# Substitutions at the interface of a minibinder and a bacterial methyltransferase

The target was the bacterial S-methylmethionine:homocysteine methyltransferase of the CP4-6 prophage, possibly a single domain of it. Its site comprised two β-strands with their neighbouring helices and loops.

Target sequence: MNPLTPILRRHPIILLDGALATELEQRGCDLRDPLWSAKVLLETPDLIRQVHLDYFLAGADGAITASYQATVAGFMRRGLSSTEAIALIQRSVRLAIEARDAFWADPANHAGRPRPFVAASVGPYGAFLADGSEYRGDYGLSEAALIEFHRPRLAALLAAGADILACETLPCLAEAQALARLLAEFPDASAWISFSARDGAHTCHEIGRASCRERV

Starting minibinder, 94 residues: SEIEEFIRDIARQFPNIFIYLKRPPDPDEPTIEVIPNPDVDEDDVFDAAADFAKNFFEIVGDRDPPGLGDVRVQVVVVDEDDDDFFVEFDRRLR

The predicted pose of the binder on its target:
């Protein structure tokens, strides 16, 4: 069952939060580093928590965590142990949960609003490479290799208490299929999958009613 | 298409996975994503997005916000029959 459906039965509109990376950059973070999430998670995690809280105070009903580029393989390439990498991935979820809980501790915030949820972001393999391939999808990897790449982060995000996984901006169907098969190993988990559409009209028009329909 | 077949296969096999299309993020085109009930009037969706944007820029306080007409609203609608998500429309606030 779609976990948002019960919320929508009582609350007519769900608002997702805005761009986390853009906000961090406005607050002085240098996001040109391909592994900016590791830098912020290690050095200035309070900025991430505050951005989540600011979006909740503004009216967001869901927060997208700072885990889009945060992978075990990526952190280990930068010299972290697998244990340290998992801890940072899980911190991204905990920072959003802490912001949600701080926001929700004030009963005045319950009026007319659902309790906010935390959606843990999962970026494609190309976001780990940081070479633009996240928009092309031409990695040359098997489905099994993609599954093994994504497994440790996905498991870490769920174990940290994410309400839903947000598998975002996938550049190709093959990676979406790999993630769906991996998610079958977690039958109690909920996830959404969205596709990157650099030629959005081509992809949107091919998907039909599950596409970006325009209503002008 | 292959994506439509993927969506149908996922809906059949994995009831906890939902699929939608999303435009890539663009830092020069701020976007608000909204998930309304199907019965919600379009004007109420855009009013909620406008209020959210105004509230956020008041909270952060330190910046010139873009004009509300420059903010895009991407509406994701749940299909009543299949419990699927899809993007209904994508247009700028006024």
């Amino acid at each position: 069952m779609n976990p948002l459906t019960p919320i929508l039965r009582r609350h007519p509109i769900i608002l997702l939060d805005g761009a986390l990376a853009t906000e961090l950059e406005q607050r002085g973070c240098d996001l040109r580093d391909p592994l900016w999430s590791a830098k912020v998670l290690l050095e200035t995690p309070d900025l991430i928590r505050q951005v989540h809280l600011d979006y909740f105070l503004a009216g967001a009903d869901g927060a997208i965590t700072a885990s889009y580029q945060a992978t075990v393989a990526g952190f280990m390439r930068r010299g972290l142990s697998s244990t340290e990498a998992i801890a940072l991935i899980q911190r991204s979820v905990r920072l959003a949960i802490e912001a949600r809980d701080a926001f929700w501790a004030d009963p005045a915030n319950h009026a007319g609003r659902p309790r906010p949820f935390v959606a843990a972001s999962v970026g494609p393999y190309g976001a780990f490479l940081a070479d633009g391939s996240e928009y092309r999808g031409d990695y040359g990897l098997s489905e099994a290799a993609l599954i093994e790449f994504h497994r440790p982060r996905l498991a870490a995000l769920l174990a940290a208490g994410a309400d839903i996984l947000a598998c975002e901006t996938l550049p190709c169907l093959a990676e979406a299929q790999a993630l769906a098969r991996l998610l079958a190993e977690f039958p109690d988990a909920s996830a959404w999958i969205s596709f990157s559409a650099r030629d959005g009209a081509h992809t949107c028009h091919e998907i039909g009613r599950a596409s970006c329909r325009e209503r002008v | 298409s292959e994506i439509e077949e993927f969506i149908r296969d996922i809906a059949r096999q994995f009831p906890n996975i939902f699929i939608y299309l999303k435009r890539p993020p663009d830092p020069d085109e701020p976007t608000i994503e909204v998930i309304p009930n199907p019965d919600v009037d379009e004007d109420d969706v855009f009013d909620a997005a406008a209020d959210f944007a105004k509230n956020f820029f008041e909270i952060v306080g330190d910046r010139d916000p873009p004009g509300l007409g420059d903010v895009r609203v991407q509406v994701v609608v749940v299909d009543e029959d299949d419990d699927d998500f899809f993007v209904e429309f994508d247009r700028r606030l006024r």

All structures and effects described here were predicted, and no binding was measured. Each variant was made from the parent, the best design up to that point. Target residues are always labelled as such; all others belong to the binder.

## The paired strands and flanking helices

In the starting design, binder strand 1 paired with target A191–F195 and strand 2 with target I14–L16. Helix 1 lay against target L173–A180, and helix 2 against target D54–A60.

E4Q in helix 1 with V34M in strand 2 was predicted to be neutral. Q4 settled against target I207, which glutamate had only grazed, and the longer M34 reached target I13 as well as L15. This extra packing brought no evident advantage, and the parent was kept.

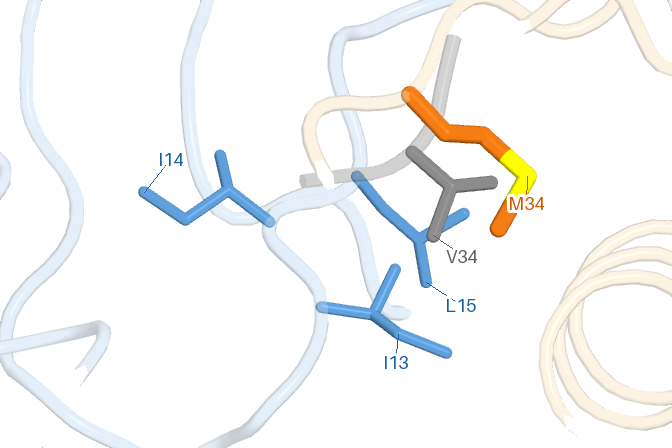
V34M beside target I13, I14 and L15, with the old side chain in gray, the new one in orange and target residues in blue. Only one of the repeated predictions is pictured each time, with dashes for its possible hydrogen bonds; the text goes by what most predictions agree on, which may be fewer bonds.

F52V and N55W, both in helix 2, were expected to reduce affinity greatly. F52 had covered target L15, Y55, A58, G59 and A60, whereas valine reached only the leucine. W55 lay against target A58 and G59 but lacked asparagine's hydrogen bond to the target A58 backbone, and the binder shifted. Lost packing, the lost bond or both may have been responsible.

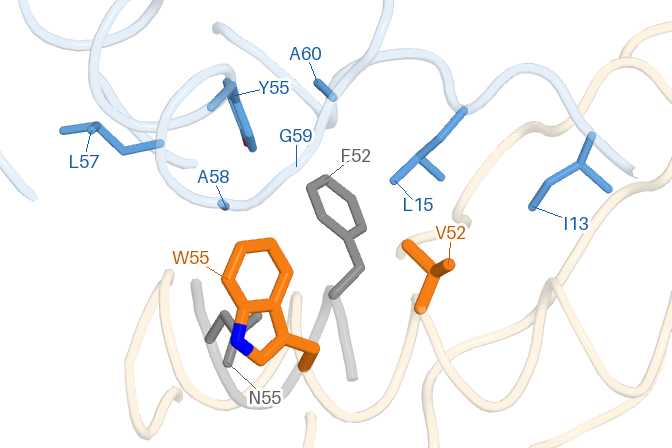
F52V and N55W with target L15, Y55 and A58–A60.

With E4H in helix 1 and E33Y in strand 2, predicted binding was essentially unchanged. H4 made no stable contact. Y33 preserved both the packing and the backbone hydrogen bonding with target L16, suggesting that the pairing did not require glutamate.

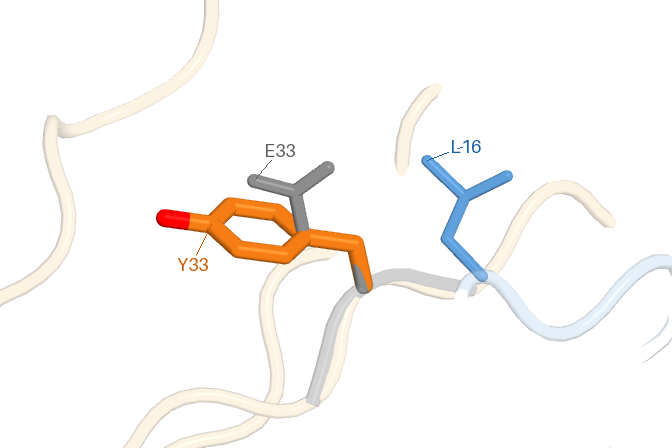
E33Y next to target L16.

Combining I32K in strand 2, N37I in the following loop and A48I in helix 2 was predicted to be strongly deleterious. In the parent, I32 lay near target L15, A48 rested on target I13, and N37 hydrogen-bonded to the backbone of target L8 and P12. Isoleucine cannot form side-chain hydrogen bonds and needs more room than alanine. However, the variant could not be placed reliably on the target, so the cause remained uncertain.

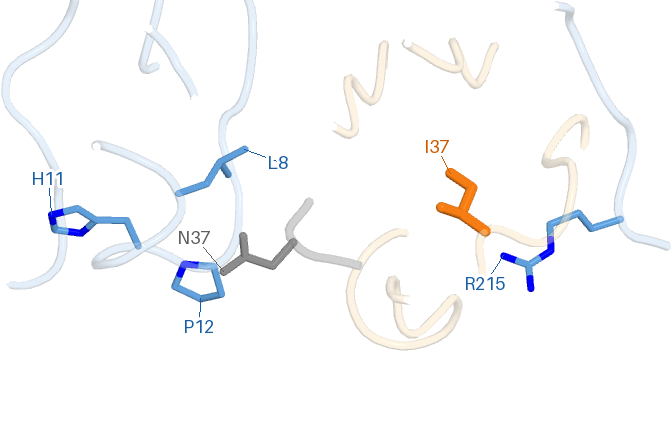
N37I, with the variant overlaid on the parent's pose, near target L8, H11 and P12.

The strand 1 substitutions I17L and L21T left expected affinity about the same. L17 retained target L183 and I193 and added target A191 and W192. The smaller T21 gave up target T203, I207 and C212 and only brushed target F195. Either the changes offset each other or neither mattered much.

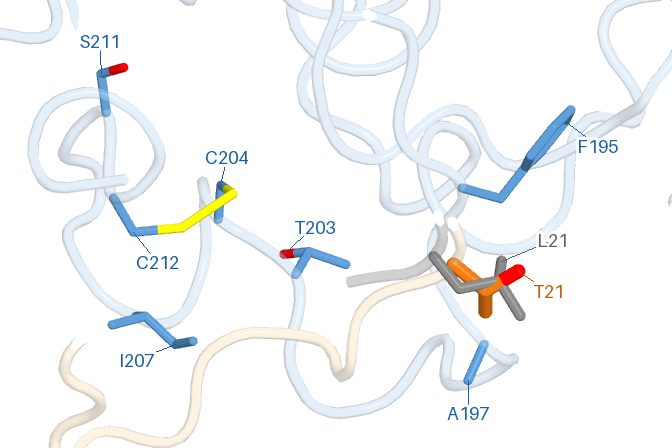
L21T among target F195, T203, I207 and C212.

## The loops and neighbouring contacts

P15V, in the loop before strand 1, and F89Y, in strand 4, were together predicted to be neutral. Both positions remained peripheral, with V15 skimming target N2 and Y89 skimming target R215, which probably explained their tolerance.

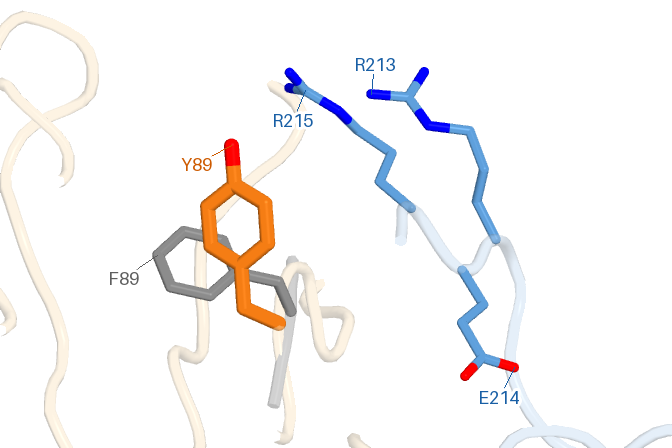
F89Y alongside target R213, E214 and R215.

The loop substitutions F14E and F85V, together with F89I, had no appreciable effect on predicted binding. Position 14 largely withdrew from target A184, position 85 exchanged target N2 and L4 for target C212, and I89 had no persistent partner. These aromatic rings therefore appeared dispensable.

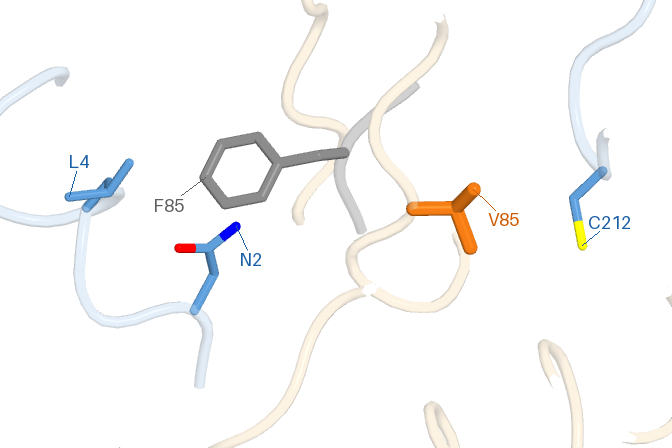
F85V with target N2, L4 and C212.

A variant carrying I19T in strand 1, F52R in helix 2 and V87S in a loop was predicted to bind about as well as the parent. The binder shifted, T19 moved from target F195 to target I193, and S87 lost target C212 and R213. R52 lay along target I13 and L15, hydrogen-bonded to the target G59 backbone and formed a salt bridge with target D61, although it approached the like-charged target R113. Arginine's long chain and polar tip may have compensated for the missing ring in a way valine could not.

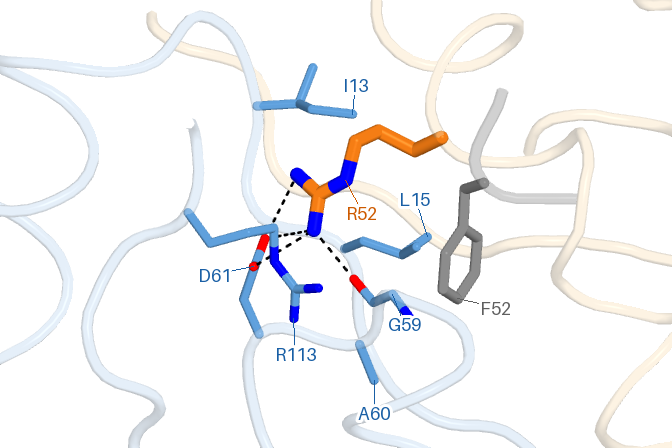
F52R, with the parent overlaid on the new pose, near target L15, G59, D61 and R113.

F14Q in the loop after helix 1, with P36A in strand 2, was expected to enhance affinity. Where phenylalanine had rested on target A184, Q14 hydrogen-bonded to the backbone of target A180. Its amide can donate such a bond, unlike the charged glutamate tried earlier. A36 stayed marginal to the interface, while I35 gained contact with target L4 and V45 with target I13. Either the new bond or the removal of proline could have helped, and this variant became the parent.

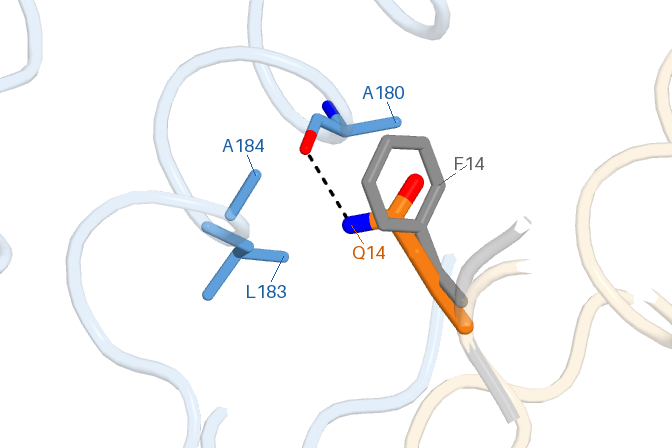
F14Q beside target A180, L183 and A184.

## Strand 1 and its surroundings

F18Y and K22R in strand 1, with R63E after helix 2, were predicted to be neutral. Y18 added hydrogen bonds to the backbone of target M1 and N2, and R22 maintained the salt bridge to target E168. Charge reversal at position 63 removed a salt bridge with target E23 but also a possible repulsion from target R27. Gains and losses may have balanced.

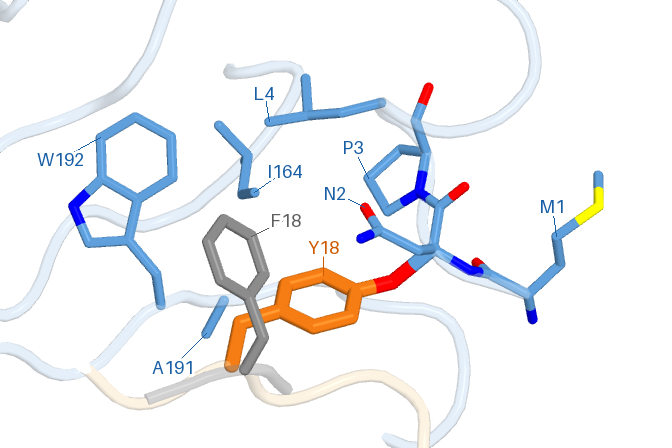
F18Y with target M1, N2, P3 and W192.

For Y20F in strand 1, R23E just beyond it and E88N in strand 4, predicted binding was stronger. F20 kept tyrosine's packing against target W192 and S194 and its backbone pairing, so the hydroxyl seemed unnecessary. Neither E23 nor N88 engaged the target consistently. Elsewhere, N16 gained a backbone hydrogen bond to target N2 and N37 packed against target L8, but K22 lost its salt bridge. The contacts did not clearly explain the improvement. All three substitutions were carried forward.

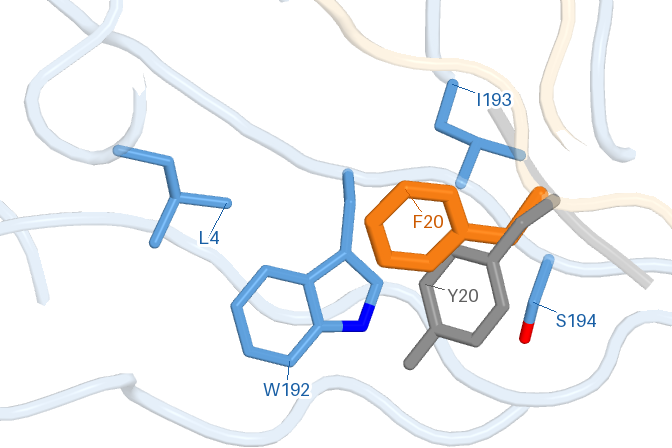
Y20F against target W192, I193 and S194.

Pairing F18Y with A53I in helix 2 was expected to leave affinity unaltered. Here Y18 hydrogen-bonded to target T5 but no longer lay against target W192, and I53 found no lasting partner. Once more, extra hydrogen bonding at position 18 came without a net gain.

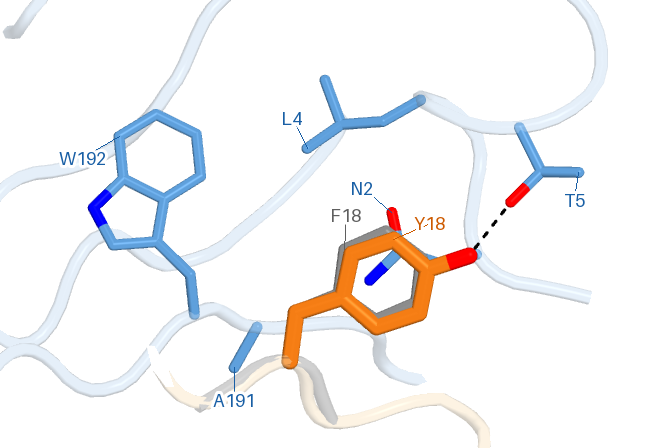
F18Y near target N2, L4, T5 and W192.

The loop substitutions P24T and V40I made little difference to predicted binding. T24 sat more closely against target T169, and I40 reached target P12 in addition to target I13. These additions were apparently too minor to matter, and the parent was retained.

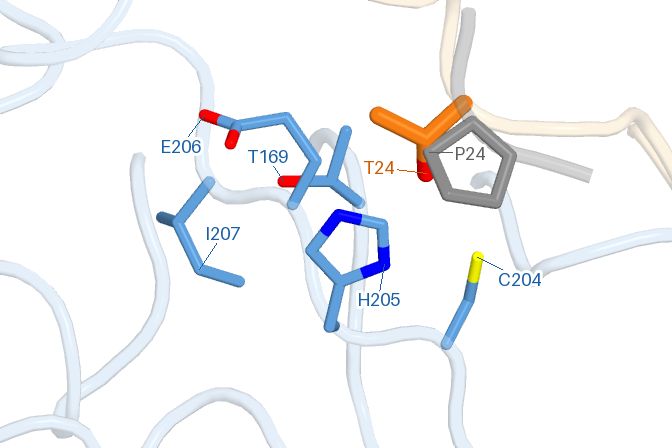
P24T with target T169 and C204–I207.

## Helix 2 and the adjoining strands

E33V in strand 2 with F56M in helix 2 was predicted to diminish binding. V33 remained paired with target L16 and removed a negative charge near target E168. M56 held target Y55 and A58 but lost the ring's contacts with target E23 and D54. Because position 33 had tolerated tyrosine, the missing ring was the likelier cause, although neither substitution was tested alone.

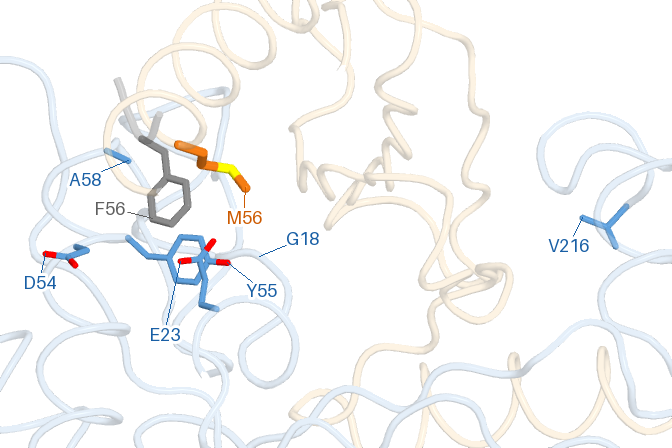
F56M among target E23, D54, Y55 and A58.

With F20E in strand 1, F52W in helix 2 and E80L in a loop, predicted binding was weaker. E20 kept the strand pairing and hydrogen-bonded to target S194, while W52 extended to target D17 and G18. L80 touched target T5, L8 and R9 but forfeited the salt bridge to that arginine. A charge beside target W192, tryptophan's bulk or the lost salt bridge might each have outweighed the broader contact.

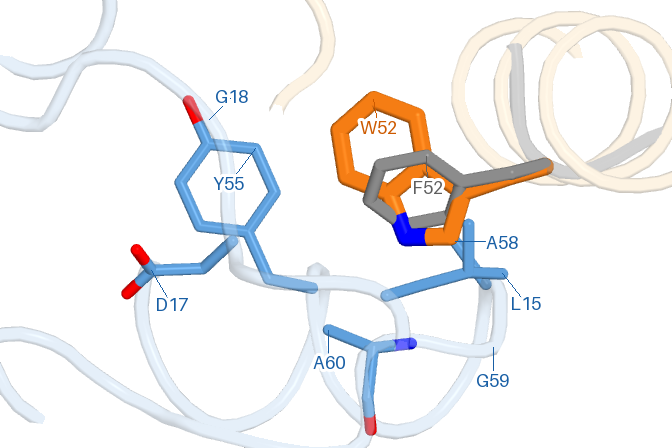
F52W with target L15, D17, G18, Y55 and A58–A60.

## The interface as a whole

The best design carried F14Q, Y20F, R23E, P36A and E88N. Its interface was modelled with confidence, and its predicted binding was much stronger than that of the starting design.

Final sequence: SEIEEFIRDIARQQPNIFIFLKEPPDPDEPTIEVIANPDVDEDDVFDAAADFAKNFFEIVGDRDPPGLGDVRVQVVVVDEDDDDFFVNFDRRLR

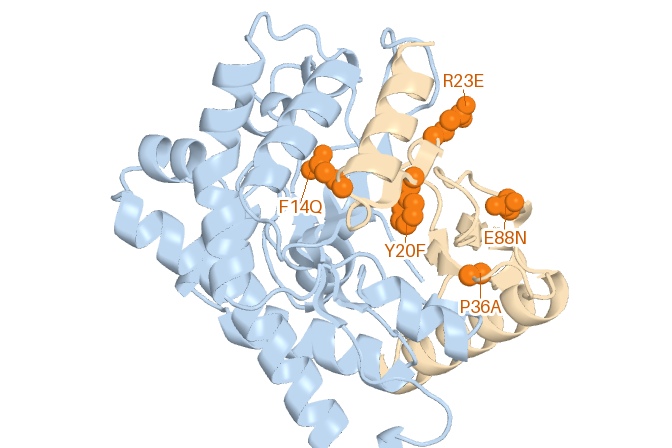
The final complex, with the target in pale blue, the binder in pale orange and side chains that differ from the start as orange spheres.

The predictions favored a binder that paired its backbone with both target strands, through positions 16–22 and 33–37, and covered the adjacent surfaces with nonpolar side chains. I3 and F6, which were never varied, lay on target L173 and F195. The favored design placed aromatic rings at positions 18 and 20 beside target W192, and phenylalanines at 52 and 56 around target Y55 and A58. Arginine was tolerated at 52 in a shifted pose. Amides at 14, 37 and 55 bonded to the target backbone, and E80 paired with target R9.

Positions 4, 15 and 89 accepted changes, and additional contacts alone were a poor guide to predicted affinity. The predictions disfavored variants that put valine or tryptophan at 52, replaced the ring at 56, removed the amide at 37 or 55, or combined a charge at 20 with loss of the acid at 80. Because every variant carried several substitutions, these preferences remained inferences from combinations.